Reading an Interface: A Nanobody on Thioredoxin

The target is thioredoxin from Alteribacillus, shown as a sequence that may be one domain of the protein. Thioredoxins are small proteins best known for reducing disulfide bonds in other proteins. The binder is a nanobody, a single antibody domain that makes contact mainly through three loops, CDR1 to CDR3. Structures and outcomes alike are computed: each verdict comes from how a prediction model rated the modelled interface, and no experiment has tested any of them.

Target: MENETSILLFSKEENLYEEKPYYQALLHLNKQCGNEEMNIKIVSANNNDLVKYLGIKTFPSLYVMEGKNMQSVYEGEADSFNIETFLKKNIRCEKGKEMND
Starting design: EVQLVESGGGLVQAGGSLRLSCAASGFTFTTIEMTWYRQAPGKEREWVAAIILGTPLRYADSVKGRFTISRDNSKNTVYLQMNSLKPEDTAVYYCNVFVEDPYGNAYDYWGQGTQVTVSS

The predicted pose of the binder on its target:
Amino acid sequence: MENETSILLFSKEENLYEEKPYYQALLHLNKQCGNEEMNIKIVSANNNDLVKYLGIKTFPSLYVMEGKNMQSVYEGEADSFNIETFLKKNIRCEKGKEMND
Amino acid sequence: EVQLVESGGGLVQAGGSLRLSCAASGFTFTTIEMTWYRQAPGKEREWVAAIILGTPLRYADSVKGRFTISRDNSKNTVYLQMNSLKPEDTAVYYCNVFVEDPYGNAYDYWGQGTQVTVSS
Repeated sequence: MENETSILLFSKEENLYEEKPYYQALLHLNKQCGNEEMNIKIVSANNNDLVKYLGIKTFPSLYVMEGKNMQSVYEGEADSFNIETFLKKNIRCEKGKEMND
Repeated sequence: EVQLVESGGGLVQAGGSLRLSCAASGFTFTTIEMTWYRQAPGKEREWVAAIILGTPLRYADSVKGRFTISRDNSKNTVYLQMNSLKPEDTAVYYCNVFVEDPYGNAYDYWGQGTQVTVSS
């Protein structure tokens, strides 16, 4: 049984404007892959049990999950190209063309 | 050429309702995020409600349960339904739209703001 890929953006509400490069990169992923087997969720940092459970300290941070397993984390600069590069390395699009190049 | 036109503000008694609109025109860009902000006199601008990537609806704690953000794609318009208004909701409300052109360039656009005044 194949595990579902989930992409979680842990977001700090007071910094929504500064998180825009993340939203742009996620838009591109949605366009290429669709949502049939992949869930993209934006998780608020304020009083969130998941943030506390996972011990997340850096915001924003982008987590790639396969089922319940954390596969990779991005905590680099808020730059759409770098975020897209991370996503291309860590996510396979089952419906789309290769994300290389 | 891009225009954001906010409307629906005004004077209302506490407990009342208003519906703000933000109509976007003049572009064929893909919308990434649509956000309402507000700024009360002497205070910093704060976010209120957002639609991000068309789905995740987020609200500031101070407005949860009272305000609802929604979108009409056919009219390229974002709404903020404001119920159970309080004097502390008095502010100028701004629409912010984050979009991407066909070449992958991203842009922020801001409306001129619409005044909401809630009397006690």

Residues are numbered sequentially along each chain, not by an antibody scheme. In the starting model, the nanobody sat against a largely helical face of the target. From CDR1, Thr30 and Ile32 lay against target Leu27, and Glu33 formed a salt bridge with target Lys20. From CDR2, Ile52 and Leu53 covered greasy target residues, while Arg58 paired with target Glu13. From CDR3, Glu100 reached target Gln24, His28 and Lys31, and Asp108 met target Tyr17 and Lys20. Framework Trp47 used its side chain to hydrogen-bond the backbone of target Glu13. This design was the first baseline.

1. The first candidate carried p.Arg58Phe + p.Tyr59Ile, both in CDR2. Arg58 had hydrogen-bonded target Ser11, formed a salt bridge with target Glu13 and covered target Ile42; Tyr59 had no steady contact. The result was a predicted loss, so the baseline stayed. Neither new side chain was placed with confidence. Phenylalanine cannot replace arginine's charge pairing, which may explain the drop, though the two edits were not separated.

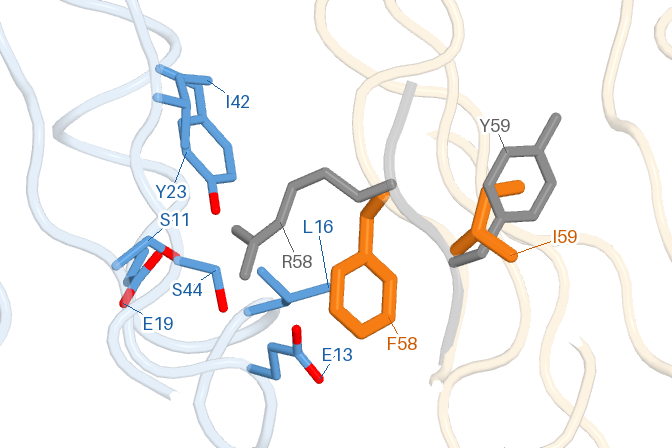
The edit p.Arg58Phe + p.Tyr59Ile laid onto the earlier design's pose, with old side chains gray, new ones orange and target residues such as Ser11, Glu13 and Ile42 blue. The close-ups each come from a single predicted structure, whose polar contacts are dashed; the text counts only contacts that most of the models share.

2. The next candidate carried p.Ile32Leu in CDR1. Ile32 had nestled against target Tyr23, Gln24 and Leu27. This edit was predicted to diminish binding, and the baseline was kept. The model gave Leu32 no dependable position. Leucine is equally greasy and similar in size, so the side chain's shape may matter here, but the contacts do not settle it.

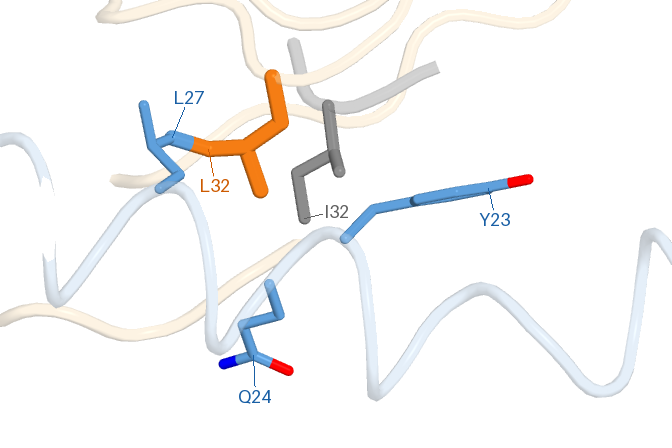
Close-up of p.Ile32Leu beside target Tyr23, Gln24 and Leu27.

3. This candidate joined p.Glu33Leu in CDR1 + p.Glu100Asp in CDR3. Glu33 had formed a salt bridge with target Lys20 and touched target Tyr23; Glu100 had hydrogen-bonded target Gln24 and His28 and paired with target Lys31. Together the edits brought a predicted gain, and the candidate became the baseline. Leu33 lay against target Lys20 and Tyr23. Asp100 kept the His28 hydrogen bond and the Lys31 salt bridge, and added contact with target Leu27. Asp108 lost its packing on target Tyr17 and Lys20. Retaining an acid near Lys31 probably helped preserve that pairing, but the gain cannot be assigned to either edit.

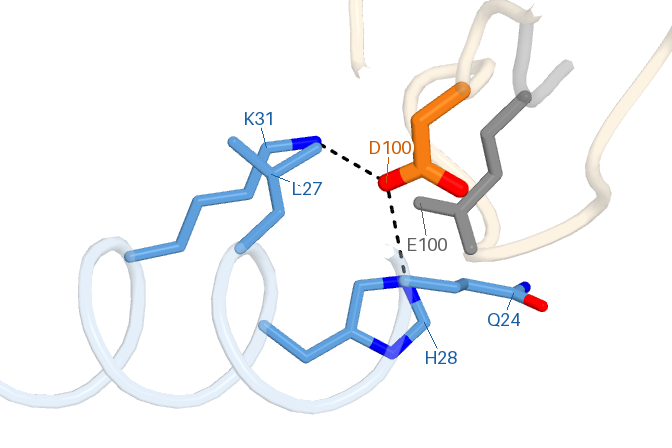
Close-up of p.Glu100Asp beside target Gln24, Leu27, His28 and Lys31.

4. On the new baseline came p.Leu33Asp in CDR1 + p.Tyr59His in CDR2. Leu33 had rested on target Lys20 and Tyr23, while Tyr59 made only slight contact with target Glu13. The pair gave a large predicted loss, and the baseline was unchanged. Neither replacement settled into a trustworthy pose. Aspartate is short, so it may not have reached Lys20 well enough to repay the lost greasy contact; the histidine's share is unknown.

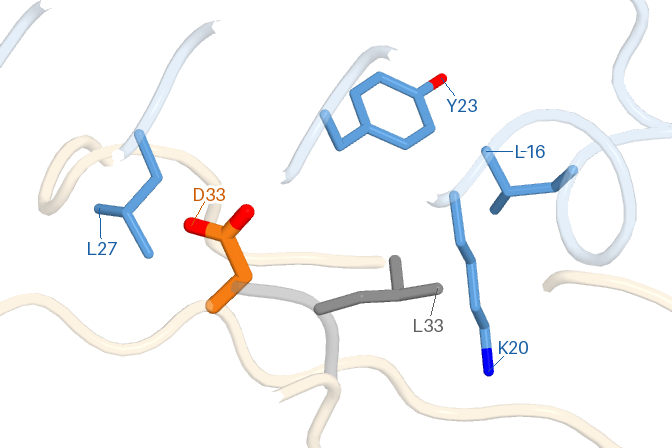
Close-up of p.Leu33Asp beside target Leu16, Lys20, Tyr23 and Leu27.

5. This candidate tested p.Phe98Asp in CDR3, where Phe98 had lain across target Lys20. Binding was predicted to diminish greatly, so the edit was dropped. No reliable placement emerged for Asp98. An acid near a lysine might look attractive, but it gives up the broad surface of phenylalanine, a likely cost here.

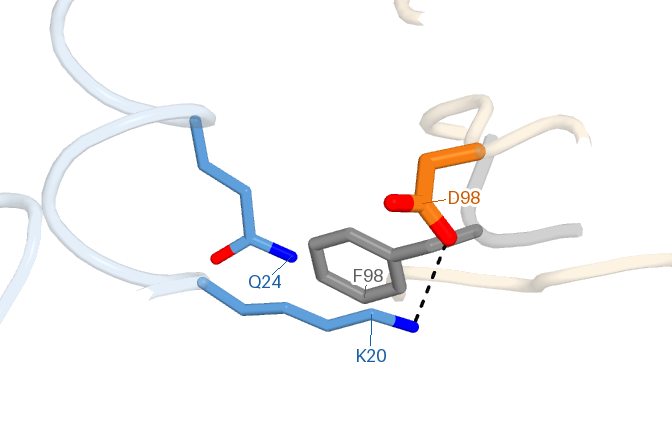
Close-up of p.Phe98Asp beside target Lys20 and Gln24.

6. Two edits came together: p.Ala50Lys in CDR2 + p.Asp108Asn in CDR3. Ala50 had only grazed target Leu16, while Asp108 had held a salt bridge with target Lys20. The outcome was a large predicted loss, and the baseline stood. Both new residues were left without a confident position. Asparagine is neutral and cannot keep the salt bridge, while lysine is far bulkier than alanine; either could have contributed.

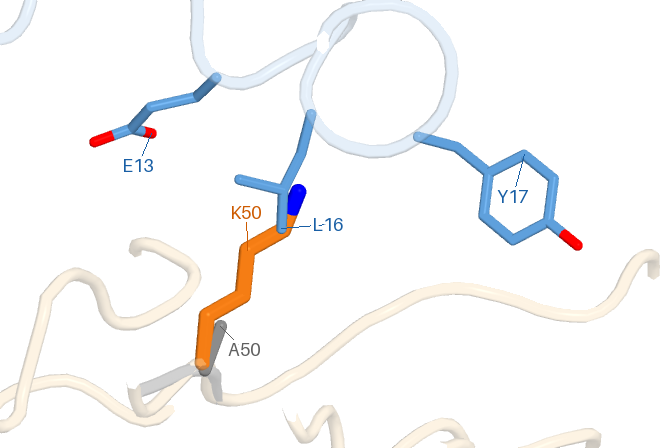
The edit p.Ala50Lys laid onto the earlier design's pose near target Glu13, Leu16 and Tyr17.

7. Position 98 returned with p.Phe98Tyr, again replacing a phenylalanine that covered target Lys20. This edit, too, was predicted to diminish binding strongly, and the baseline kept Phe98. Tyr98 had no well-defined pose. Tyrosine remains aromatic but adds a polar hydroxyl, which may be unwelcome here; the contacts alone do not explain so large a drop.

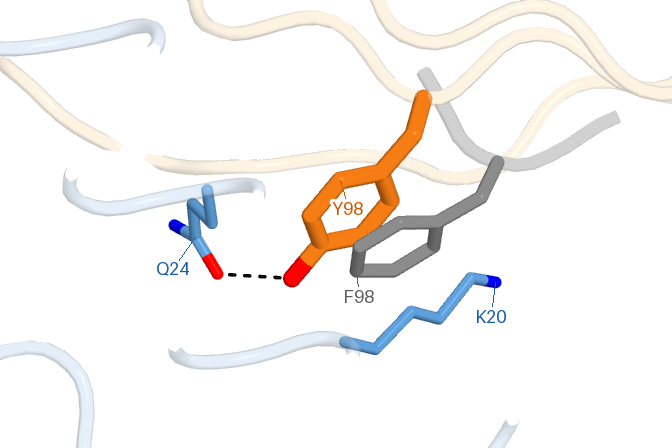
Close-up of p.Phe98Tyr beside target Lys20 and Gln24.

8. The edit p.Thr30Met fell in CDR1, where Thr30 had touched target Leu27 and Lys31. It led to a large predicted loss, leaving the baseline as it was. The model could not place Met30 securely. Methionine is greasier than threonine but also longer, and that extra length may have been hard to fit.

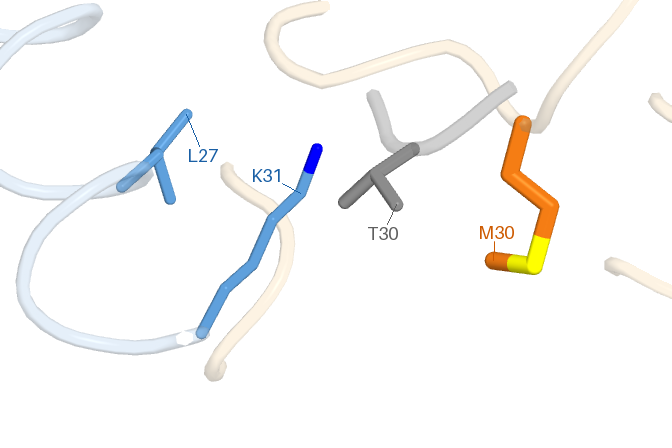
Close-up of p.Thr30Met beside target Leu27 and Lys31.

9. At the CDR2 position where Ala50 lightly brushed target Leu16, the candidate carried p.Ala50Val. Even this modest enlargement was predicted to weaken binding greatly, and alanine remained in the baseline. Val50 had no confident pose. Valine is uncharged and greasy, so added bulk is the likelier problem.

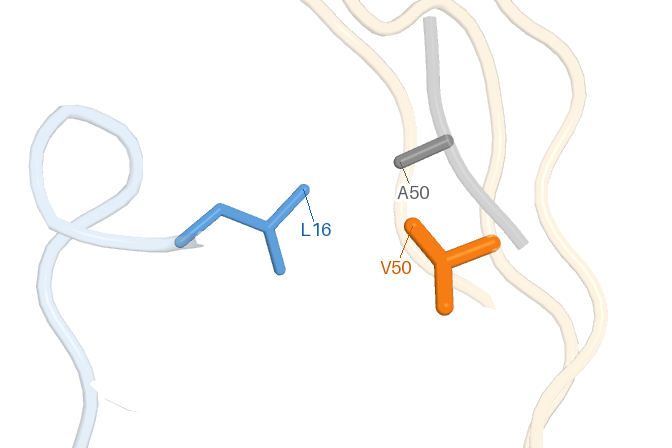
Close-up of p.Ala50Val beside target Leu16.

10. Next came p.Pro56Ile in CDR2. Pro56 had made only marginal contact with target Ile42. The edit was predicted to boost binding by a large margin, and the candidate became the baseline. Ile56 now lay firmly against Ile42, and the Trp47 side chain regained its hydrogen bond to the backbone of target Glu13, although Leu53 lost contact with target Tyr23. Isoleucine's larger greasy side chain probably suits Ile42 better.

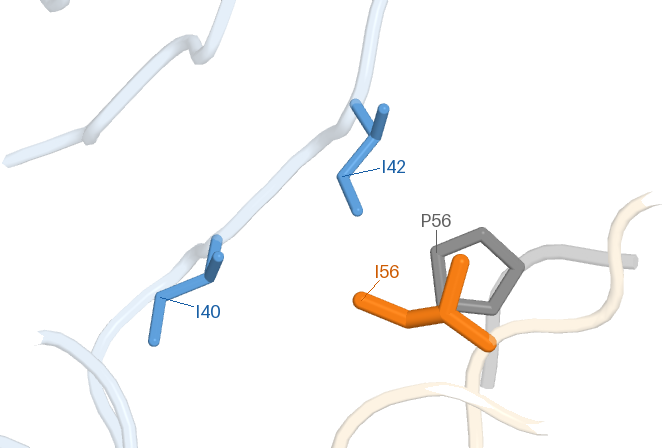
Close-up of p.Pro56Ile beside target Ile40 and Ile42.

11. This candidate combined p.Ile52Phe + p.Tyr59Lys, both in CDR2. Ile52 had packed against target Tyr23 and Ile42; Tyr59 still only skimmed target Glu13. The combination brought a large predicted loss and was set aside. Phe52 kept Tyr23 and met target Leu26 but left Ile42, and Lys59 found no steady partner. Asn96 gained a hydrogen bond to target Lys20, yet Leu53 lost target Leu26 and Leu27, and Ile56 lost Ile42. The larger Phe52 may have disturbed its neighbors, though Lys59 could equally be involved.

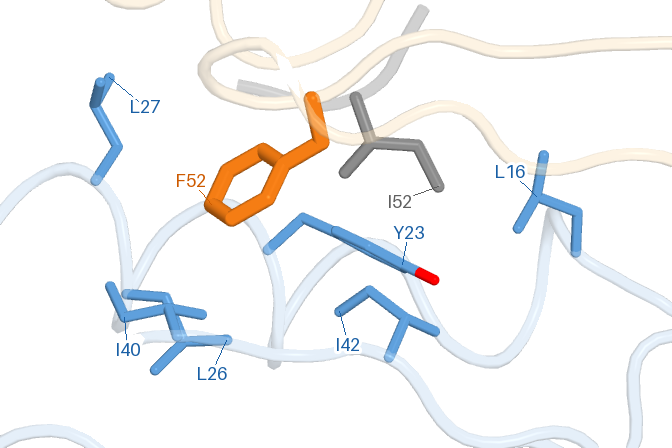
Close-up of p.Ile52Phe beside target Leu16, Tyr23, Leu26, Leu27, Ile40 and Ile42.

12. The edit p.Asp108Tyr changed the CDR3 residue that formed a salt bridge with target Lys20. It was predicted to diminish binding greatly, so Asp108 stayed in the baseline. Tyr108 did find Lys20, with a hydrogen bond and close packing. Still, a neutral tyrosine cannot supply the opposite charge, which may be why these contacts did not compensate.

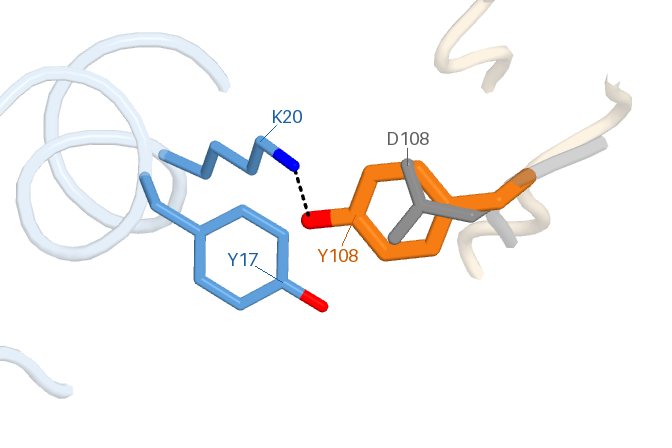
Close-up of p.Asp108Tyr beside target Tyr17 and Lys20.

13. Here p.Ile52Phe in CDR2 reappeared, now with p.Phe98Trp in CDR3. Ile52 had covered target Tyr23 and Ile42, and Phe98 had covered target Lys20. Predicted binding was essentially level with the baseline, which therefore stayed. Phe52 touched target Tyr23, Leu26 and Leu27; Trp98 spread over target Leu16, Tyr17, Lys20 and Tyr23. Elsewhere Leu53 gained target Asn30 but lost Leu26, Ile56 gained target Ile40, and Asp61 hydrogen-bonded target Asn46. Thr30 lost target Lys31, and Leu33 lost Lys20. The wide aromatic surface of Trp98 may have offset losses elsewhere, but the edits were not tested apart.

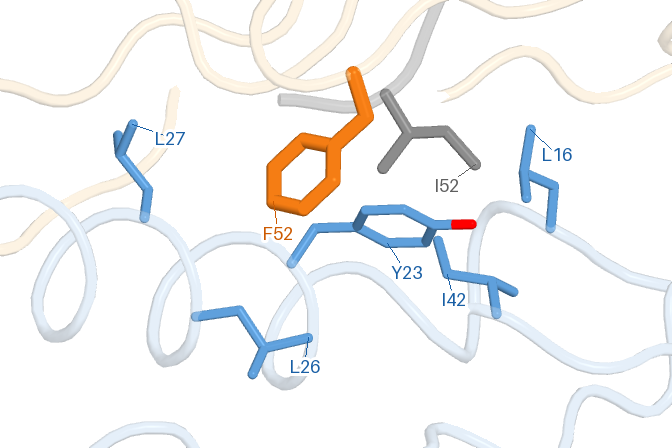
Close-up of p.Ile52Phe beside target Leu16, Tyr23, Leu26, Leu27 and Ile42.

14. In CDR1, p.Leu33Trp replaced a leucine resting on target Leu16, Lys20 and Tyr23. The change produced a large predicted loss, and the baseline held. Trp33 was not confidently positioned. Tryptophan is much larger than leucine, so crowding is a plausible reason.

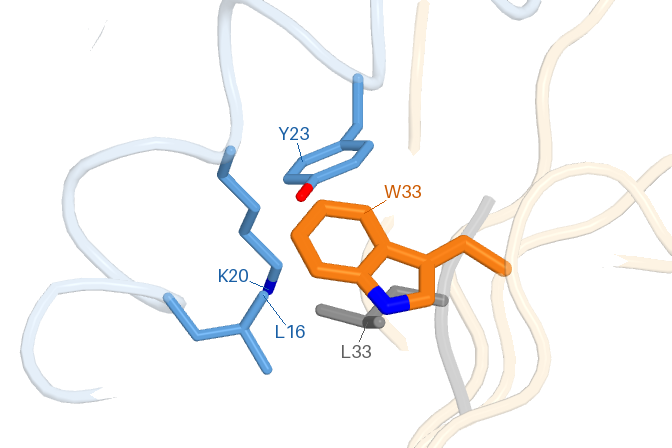
Close-up of p.Leu33Trp beside target Leu16, Lys20 and Tyr23.

15. The CDR2 edit p.Ile52Arg replaced the isoleucine packed on target Tyr23 and Ile42. Binding was predicted to fall sharply, and Ile52 was retained. Arg52 had no dependable pose. A charged side chain probably fits poorly beside greasy Ile42.

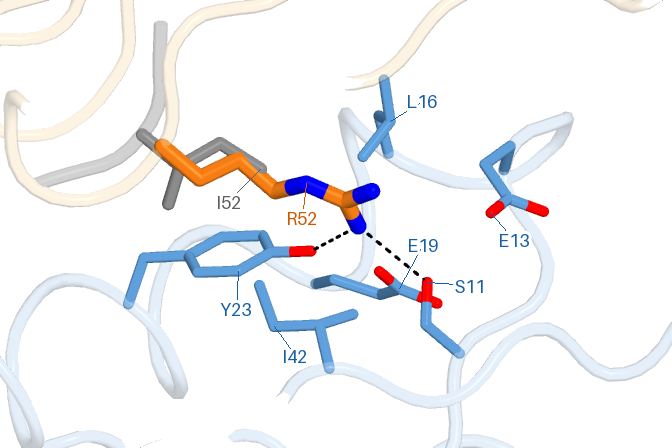
Close-up of p.Ile52Arg beside target Ser11, Glu13, Leu16, Glu19, Tyr23 and Ile42.

16. The edit p.Leu33Glu put back the starting design's residue in CDR1, in place of a leucine touching target Leu16, Lys20 and Tyr23. It gave a predicted gain and became the baseline. Glu33 formed a salt bridge with Lys20 and kept Tyr23. Asn96 hydrogen-bonded Lys20, Phe98 reached target Gln24, and Asp108 exchanged its Lys20 salt bridge for a hydrogen bond to target Tyr17. Trp47 lost its packing on target Glu13. Glutamate's negative charge suits Lys20, the likeliest source of the gain.

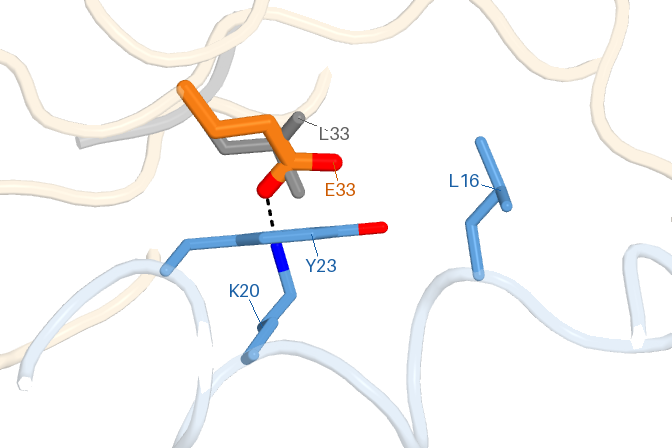
Close-up of p.Leu33Glu beside target Leu16, Lys20 and Tyr23.

That last baseline was the best design overall, with a large predicted gain over the start. It differed from the starting design by p.Pro56Ile + p.Glu100Asp.

Final design: EVQLVESGGGLVQAGGSLRLSCAASGFTFTTIEMTWYRQAPGKEREWVAAIILGTILRYADSVKGRFTISRDNSKNTVYLQMNSLKPEDTAVYYCNVFVDDPYGNAYDYWGQGTQVTVSS

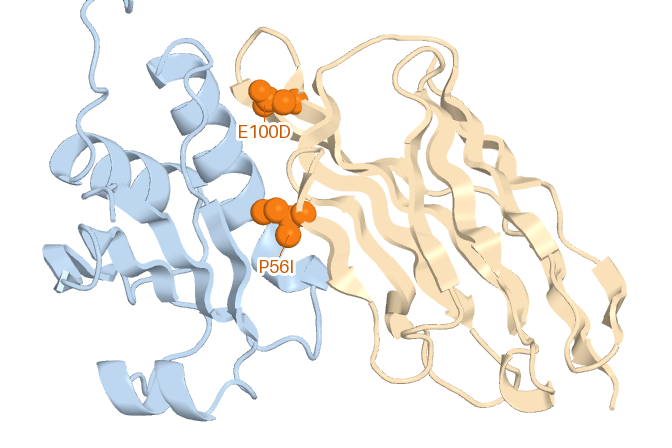
The whole final complex, with the target pale blue, the binder pale orange and the side chains that differ from the start shown as orange spheres.

What this target wants from a binder, as far as the predictions go, is greasy contact framed by well-placed acids. Around target Tyr23, Leu27 and Ile42, they favor isoleucine at binder positions 32, 52 and 56. Phenylalanine at 52 held level only alongside Trp98, and arginine there did badly. Position 98 favors a broad aromatic such as phenylalanine; tyrosine and aspartate fared poorly, and tryptophan was tried only with Phe52.

For target Lys20, the predictions favor glutamate at position 33 over leucine, and disfavor tryptophan; aspartate also failed there, but alongside His59. Asp108 is best kept, whether it meets Lys20 or Tyr17. Asp100 suits target His28 and Lys31, although its advantage over glutamate was never isolated. Arg58 pairs sensibly with target Glu13, but its replacement was tested only together with a change at Tyr59, whose own role remains unclear.

Finally, the predictions favor keeping Ala50 small and Thr30 unchanged, and avoiding added bulk at either position.